A glutamate on one helix of the target, a stress-response A/B barrel domain-containing protein, lay where the first two binding loops of a nanobody (VHH) met. All structures here were generated by a model, and every effect on binding was predicted from those interfaces rather than measured.

Target sequence: MTIIHVVLFEFKADTSAEKVTEACEGMLALRNECHHPTSSKPYIKTSSGGVDNSPEGLQGGLTHGFVVEFESAEDRDYYVKKDPAHQKFIKFVGPLVEQVKVVDYEPGKF

Starting nanobody: QVQLVESGGALVQPGGSLRLSCAASGFTSRFGTMRWYRQAPGKEREWVAGIRLILDETSYEDSVEGRFTISRDDARNTVYLQMNSLKPEDTAVYYCTKAGLSPGTTSLIEYWGQGTQVTVSS

A model of the two together, with the target as the first chain:
């Protein structure tokens, strides 16, 4: 059962452009770097992201958005709780961000 | 923008050593996997060694394990392949690769260097 994992970052104002670029590349690289413990294969189905360009002014300070697709809740749970590549990424990005917003959903469930 | 440049290939005698370098430019990330491949004349390209940068995990093809060591210098965005106890069958063009973003997209593709020639002969 598909899970869509939405992550929005506000990078701190003093975060250098180089660090922002590295964080974004690192977030997207997780698709190839996160391997399932039993299959030893990549388990993230798709991922995408980018800098905000909404004209509506409703960003609330958030600067970047990412969408990660999992084939199951089990894969999403492993990603958020156990995956060592994800854990190292979190340690890297944590000092760079002012806030993080996360929303997960199953497509079509309201 | 994204470039990988291998260097250090040379002619050496059997039993000798070489260190290959793979310098990456246009990448700002300490994430992803860098790999070494080799291709001998008339043969298919084969994987030799890899390093998962985020986890600092190395892996090797069976025939080079114990003789080759992959290492990294993050400050220079460079990965090395130390090759010891070289044999004539190690003769090949050696390539390095790294995943990176395709320009203007969110797609990761694998970038390849031009290769560096290693020749092991007496």
């Amino acid at each position: 059962m598909t899970i869509i994992h939405v992550v929005l970052f506000e990078f701190k104002a003093d975060t250098s452009a180089e660090k922002v670029t590295e964080a974004c590349e690192g977030m997207l690289a997780l698709r190839n770097e996160c391997h399932h413990p039993t299959s030893s294969k990549p388990y993230i189905k798709t991922s995408s992201g980018g800098v905000d360009n909404s004209p509506e002014g409703l960003q609330g300070g958030l600067t970047h958005g990412f969408v990660v697709e999992f084939e199951s809740a089990e894969d999403r749970d492993y990603y958020v709780k156990k995956d060592p590549a994800h854990q190292k990424f979190i340690k890297f990005v944590g000092p760079l961000v002012e806030q993080v917003k996360v929303v997960d959903y199953e497509p079509g469930k309201f | 923008q994204v470039q990988l440049v291998e260097s250090g290939g040379a002619l050496v005698q059997p039993g000798g050593s070489l260190r290959l370098s793979c310098a990456a430019s246009g990448f700002t990330s300490r994430f992803g996997t860098m790999r070494w491949y080799r291709q001998a004349p008339g043969k298919e390209r084969e994987w030799v060694a890899g390093i998962r940068l985020i986890l600092d995990e190395t892996s090797y093809e069976d025939s080079v394990e114990g003789r080759f060591t992959i290492s990294r210098d993050d400050a220079r965005n460079t990965v090395y392949l130390q090759m010891n106890s070289l044999k004539p069958e190690d003769t090949a063009v050696y390539y390095c690769t790294k995943a990176g973003l395709s320009p203007g997209t969110t797609s990761l593709i694998e970038y390849w260097g031009q290769g560096t020639q290693v020749t092991v002969s007496s």

Numbered sequentially along each chain, without an antibody scheme, that glutamate was Glu33. It formed hydrogen bonds with the binder's Thr33 in CDR1 and a salt bridge with Arg52 in CDR2. Nearby, binder Phe31 and Ile54 rested against the target's Phe89, while CDR3 reached its Glu25, Ala29 and Ser48. This design served as the current lead at the outset.

## Trial 1: positions 31 and 52

Changing phenylalanine 31 to histidine and arginine 52 to histidine was predicted to be deleterious. Binder Phe31 had nestled against the target's Glu22, Gly26, Phe89 and Phe92, and Arg52 had held both the side chain and backbone of target Glu33. The variant could not be placed reliably. Histidine is more polar than phenylalanine and usually lacks arginine's charge, so either edit could have been responsible.

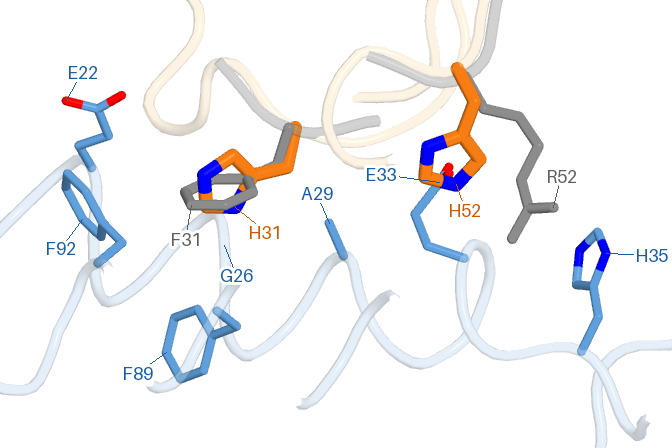
Phenylalanine 31 to histidine and arginine 52 to histidine, overlaid on the earlier pose, with old side chains gray, new ones orange and target residues, including Glu33, Phe89 and Phe92, blue. The close-ups each come from a single predicted structure, whose polar contacts are dashed; the discussion ignores those that don't recur across predictions.

## Trial 2: positions 33 and 106

Threonine 33 to asparagine, paired with threonine 106 to serine, was predicted to diminish binding. Binder Thr33 had hydrogen-bonded to target Glu33, and Thr106 in CDR3 had leaned on the target's strand residue Ser48. No dependable structure emerged to show which edit mattered.

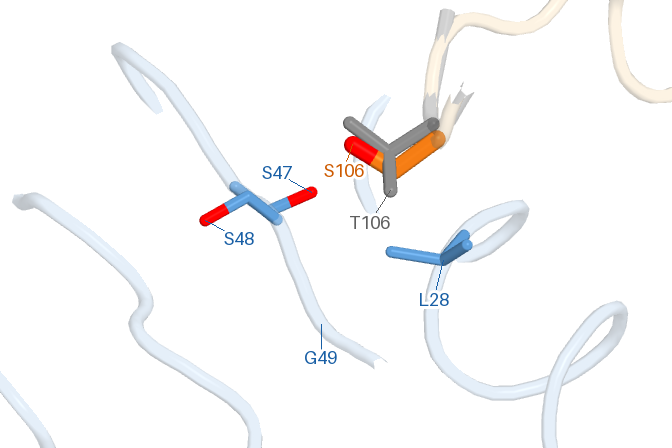
Threonine 106 to serine, near target Leu28, Ser48 and Gly49.

## Trial 3: position 52

Arginine 52 to serine, made alone, was predicted to be damaging. The binding orientation became uncertain. Serine is short and uncharged, so the likely cost was the salt bridge and backbone hydrogen bond that arginine had made with target Glu33.

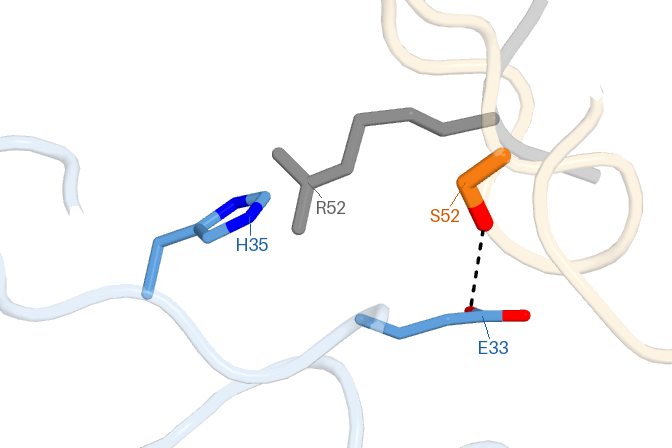
Arginine 52 to serine, beside target Glu33 and His35.

## Trial 4: positions 52, 55 and 99

Together, arginine 52 to asparagine, leucine 55 to valine and alanine 99 to threonine were predicted to be deleterious. Binder Leu55 in CDR2 had covered target Pro84 and Ala85, whereas Ala99 in CDR3 had only grazed target Asn32. The new contacts were unresolved. Losing the arginine may have been enough, though the shorter valine could have added to the cost.

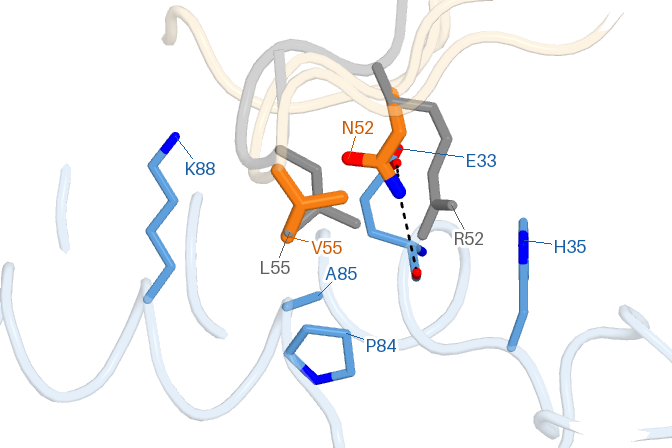
Leucine 55 to valine and arginine 52 to asparagine, with target Glu33, Pro84 and Ala85.

## Trial 5: positions 28, 52 and 54

Threonine 28 to glutamate, arginine 52 to tyrosine and isoleucine 54 to glutamate were jointly predicted to diminish binding. Binder Thr28 in CDR1 had hydrogen-bonded to target Glu25, and Ile54 had lain against the target's Glu33, Ala85, Lys88 and Phe89. The model found no convincing arrangement. Adding acids and removing a positive charge near target glutamates plausibly caused repulsion.

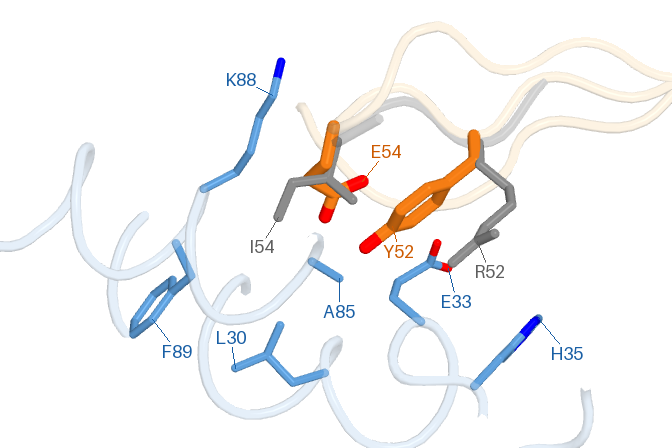
Isoleucine 54 to glutamate and arginine 52 to tyrosine, overlaid on the earlier pose, with target Glu33, Lys88 and Phe89.

## Trial 6: positions 30, 31 and 52

The combination of arginine 30 to glutamine, phenylalanine 31 to tryptophan and arginine 52 to lysine was predicted to be damaging. Binder Arg30 in CDR1 had formed a salt bridge with target Glu22 and touched Phe92. Although position 31 stayed aromatic and position 52 positive, the complex was poorly defined. Side-chain shape may have mattered, but the edits could not be separated.

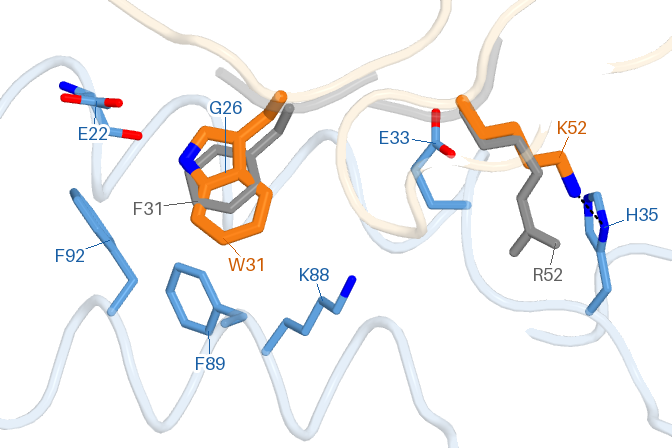
Phenylalanine 31 to tryptophan and arginine 52 to lysine, with target Glu22, Glu33, Phe89 and Phe92.

## Trial 7: position 99

Alanine 99 to threonine was predicted to be neutral. Like alanine, threonine only brushed target Asn32, suggesting spare room here. Elsewhere, binder Ile54 gained a backbone hydrogen bond with target Lys88, while binder Thr33 lost its backbone bond to Glu33 and Arg30 its packing against Glu22. The edit was not kept.

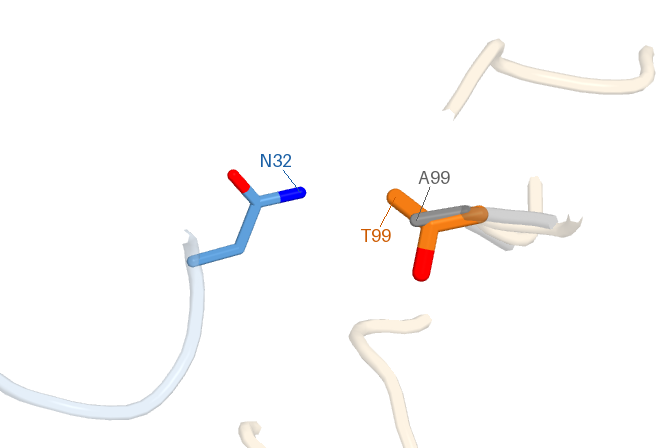
Alanine 99 to threonine, beside target Asn32.

## Trial 8: position 32

Glycine 32 to glutamate was predicted to be deleterious. This CDR1 glycine had sat just within reach of target Ala29 and Glu33, and the variant had no trustworthy placement. A side chain here may have crowded the helix or distorted the loop, with charge repulsion a possible further cost.

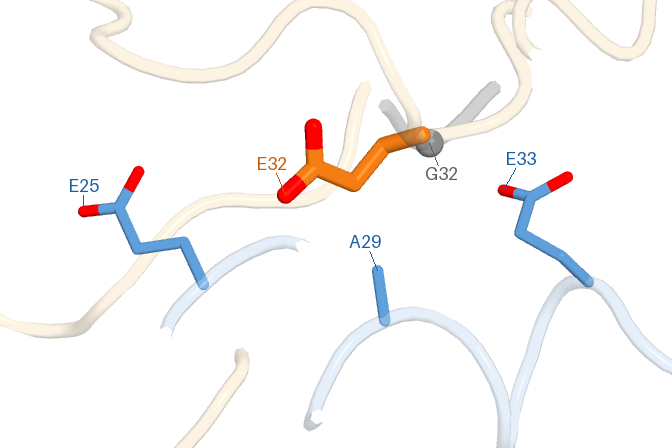
Glycine 32 to glutamate, with target Glu25, Ala29 and Glu33.

## Trial 9: position 55

Changing leucine 55 to glutamate was predicted to diminish binding. Leucine had offered a nonpolar surface to target Pro84 and Ala85. The new interface was uncertain, but a carboxylate would probably lose water against those residues with little compensation.

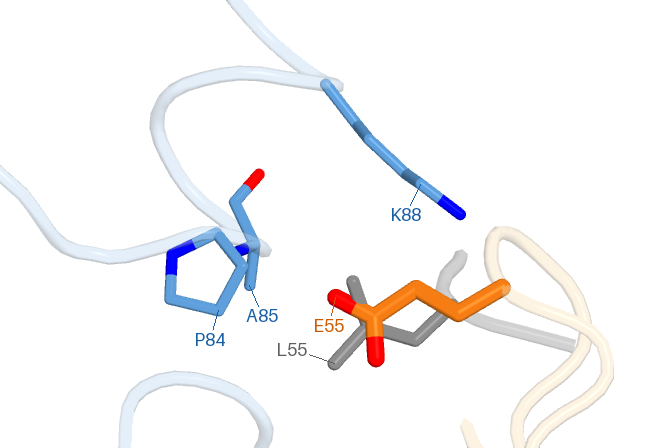
Leucine 55 to glutamate, with target Pro84, Ala85 and Lys88.

## Trial 10: position 54

Isoleucine 54 to phenylalanine was predicted to be damaging. Isoleucine had fitted between target Glu33 and the helix bearing Ala85, Lys88 and Phe89. No clear binding mode remained, perhaps because the rigid ring was too large for that space.

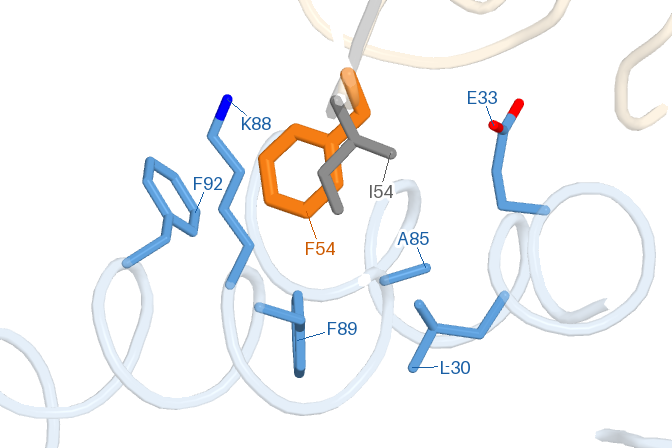
Isoleucine 54 to phenylalanine, among target Glu33, Ala85, Lys88 and Phe89.

## Trial 11: position 108

Leucine 108 to threonine was predicted to be tolerated. This CDR3 position traded packing against target Ala29 for packing and a hydrogen bond with target Asn32, apparently an even exchange. Binder Ile54 also gained a backbone hydrogen bond to target Lys88, and Arg30 stopped packing against Glu22. The starting design remained the current lead.

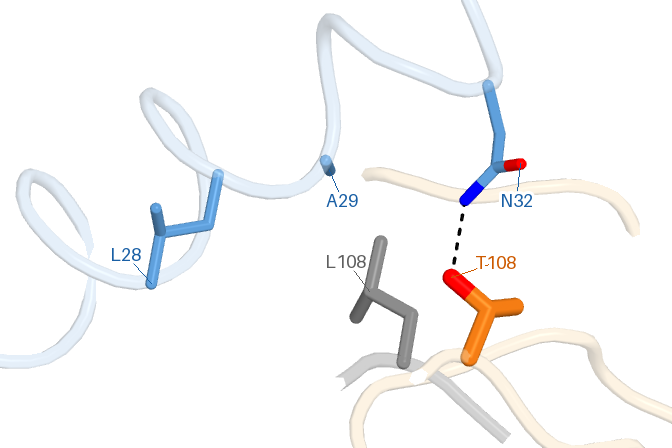
Leucine 108 to threonine, near target Leu28, Ala29 and Asn32.

## Trial 12: positions 30, 57 and 106

Arginine 30 to serine, glutamate 57 to aspartate and threonine 106 to serine were together predicted to boost binding. Binder Arg30 had paired with target Glu22 but also lay near the like-charged Lys19. Serine gave up the salt bridge and the contact with target Phe92, hydrogen-bonding to Glu22 without that repulsion. Binder Ser106 still touched target Ser48 and added packing against Leu28 and a hydrogen bond to the backbone of Gly49. Position 57 in CDR2 made no lasting target contact in either form.

No single edit could be credited, and all three entered the current lead. The result did hint that asparagine had been the liability in trial 2.

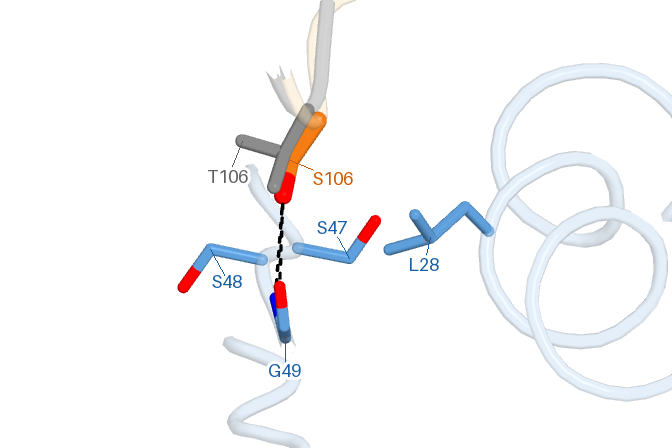
Threonine 106 to serine, with target Leu28, Ser47, Ser48 and Gly49.

## Trial 13: position 54

Isoleucine 54 to serine was predicted to be strongly deleterious. The nanobody no longer settled into a reliable position. Serine presumably could not replace isoleucine's packing against target Ala85, Lys88 and Phe89, at least in this sequence background.

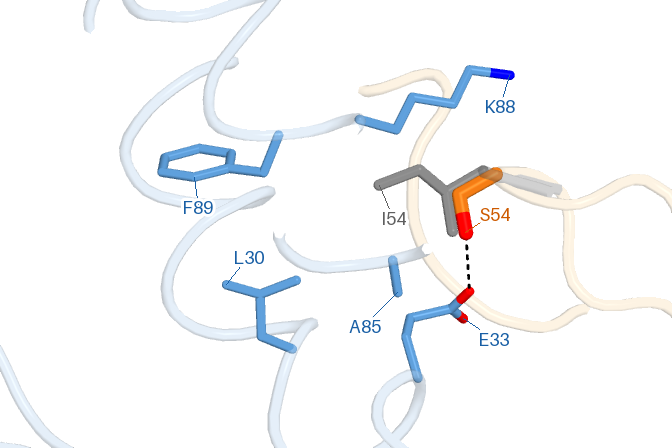
Isoleucine 54 to serine, among target Glu33, Ala85, Lys88 and Phe89.

## Trial 14: positions 54 and 107

Isoleucine 54 to serine, combined with serine 107 to glycine, was predicted to be advantageous. Binder Ser54 hydrogen-bonded to target Glu33 in place of the old packing. In CDR3, where Ser107 had made no persistent contact, Gly107 lightly touched target Leu28 and Ser47. The binder's Thr28 and Ser30 gained packing against target Glu22, and Thr28 added a backbone hydrogen bond with Glu25. Meanwhile, binder Leu101 and Ser106 stopped packing against target Leu28, and Ser106 against Ser48.

Only the glycine distinguished this variant from that of trial 13, so it accounted for the reversal, perhaps by letting CDR3 flex and the nanobody reseat. Whether it would have helped alongside isoleucine was untested. Both edits joined the current lead.

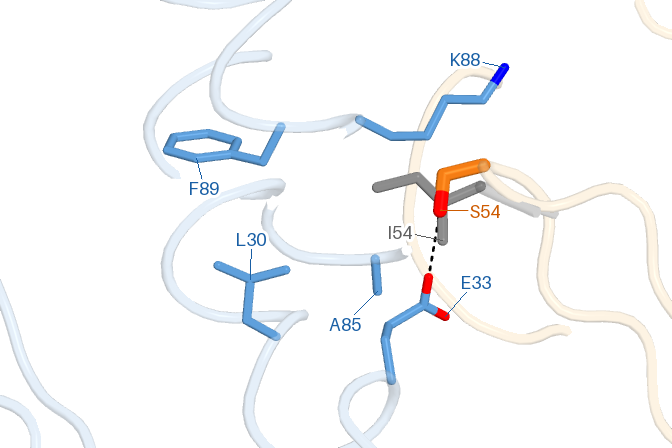
Isoleucine 54 to serine, with target Leu30, Glu33 and Phe89.

## Trial 15: position 32

Glycine 32 to lysine was predicted to diminish binding sharply. Glycine had skimmed target Ala29 and Glu33, and lysine yielded no credible complex despite the acidic surroundings. Since glutamate had also fared badly here, limited space or a need for glycine's backbone freedom was a likelier explanation than charge.

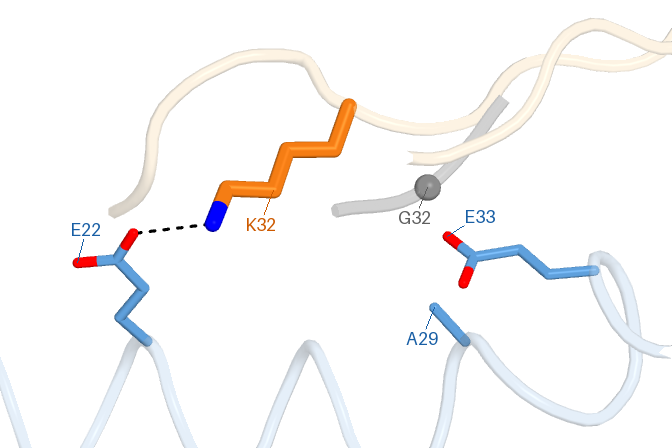
Glycine 32 to lysine, near target Glu22, Ala29 and Glu33.

## Trial 16: position 99

Alanine 99 to proline was predicted to be beneficial. The residue itself merely exchanged a glancing contact with target Asn32 for one with Glu25. The larger change came in CDR1, where binder Phe27 settled against target Glu18, Thr21 and Glu22, while Thr28 lost its packing with Glu22 and its hydrogen bonds with Glu25. Proline restricts the backbone as threonine does not, and may have reshaped CDR3 and its neighbouring loop. The edit was carried into the current lead.

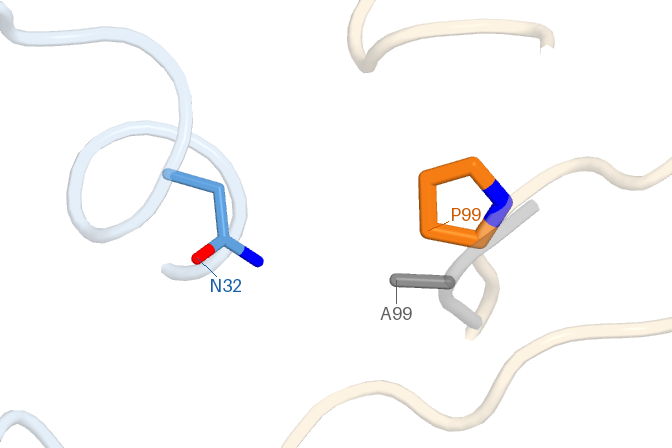
Alanine 99 to proline, with target Asn32.

## Trial 17: position 100

Glycine 100 to arginine was predicted to be severely damaging. Where this CDR3 glycine had hardly met target Glu25, arginine packed against it and formed a salt bridge. Binder Ser54 gained hydrogen bonding with target Glu33 and Lys88, and Leu101 reached target Cys24. However, binder Phe27 lost its packing against Glu18, Thr21 and Glu22. That loss may have outweighed the gains, although the contacts did not fully explain so large a drop. The edit was discarded.

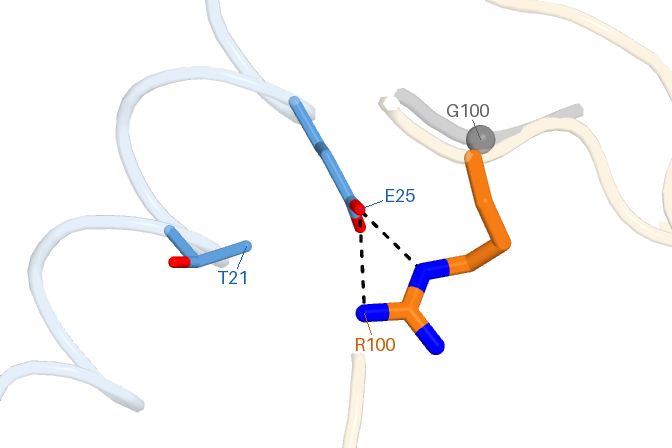
Glycine 100 to arginine, beside target Thr21 and Glu25.

## The final design and the target's preferences

The best design came from trial 16 and was predicted to bind far better than the start. It carried arginine 30 to serine, isoleucine 54 to serine, glutamate 57 to aspartate, alanine 99 to proline, threonine 106 to serine and serine 107 to glycine.

Final nanobody: QVQLVESGGALVQPGGSLRLSCAASGFTSSFGTMRWYRQAPGKEREWVAGIRLSLDDTSYEDSVEGRFTISRDDARNTVYLQMNSLKPEDTAVYYCTKPGLSPGTSGLIEYWGQGTQVTVSS

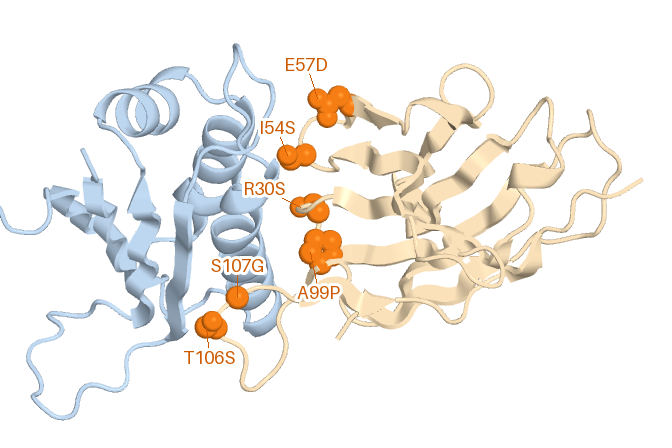
The whole final complex, with the target pale blue, the binder pale orange and side chains that differ from the start as orange spheres.

The predictions favored a binder that met this target's helical glutamates with hydrogen bonds. Binder Thr33 and Arg52 held target Glu33, with the arginine also resting against His35, and every variant that replaced either fared worse, though only arginine was tested alone. Binder Ser30 bonded to target Glu22, and Leu101 made a backbone hydrogen bond with Glu25.

Around these, the favored design placed aromatic and aliphatic side chains: Phe27 along the target helix from Glu18 to Glu25, Phe31 against target Phe89 and Phe92, Leu55 over target Pro84, Ala85 and Lys88, and Leu108 on target Glu25, Leu28 and Ala29. Position 108 had also tolerated threonine in the starting design. Loop shape appeared to matter too, with glycine preferred at binder positions 32 and 100, proline at 99, and serine at 54 only alongside glycine at 107.

The predictions argued against a charged side chain at binder position 32, an acid at 55, a bulky ring at 54, and adding a positive residue simply because a target glutamate lay within reach.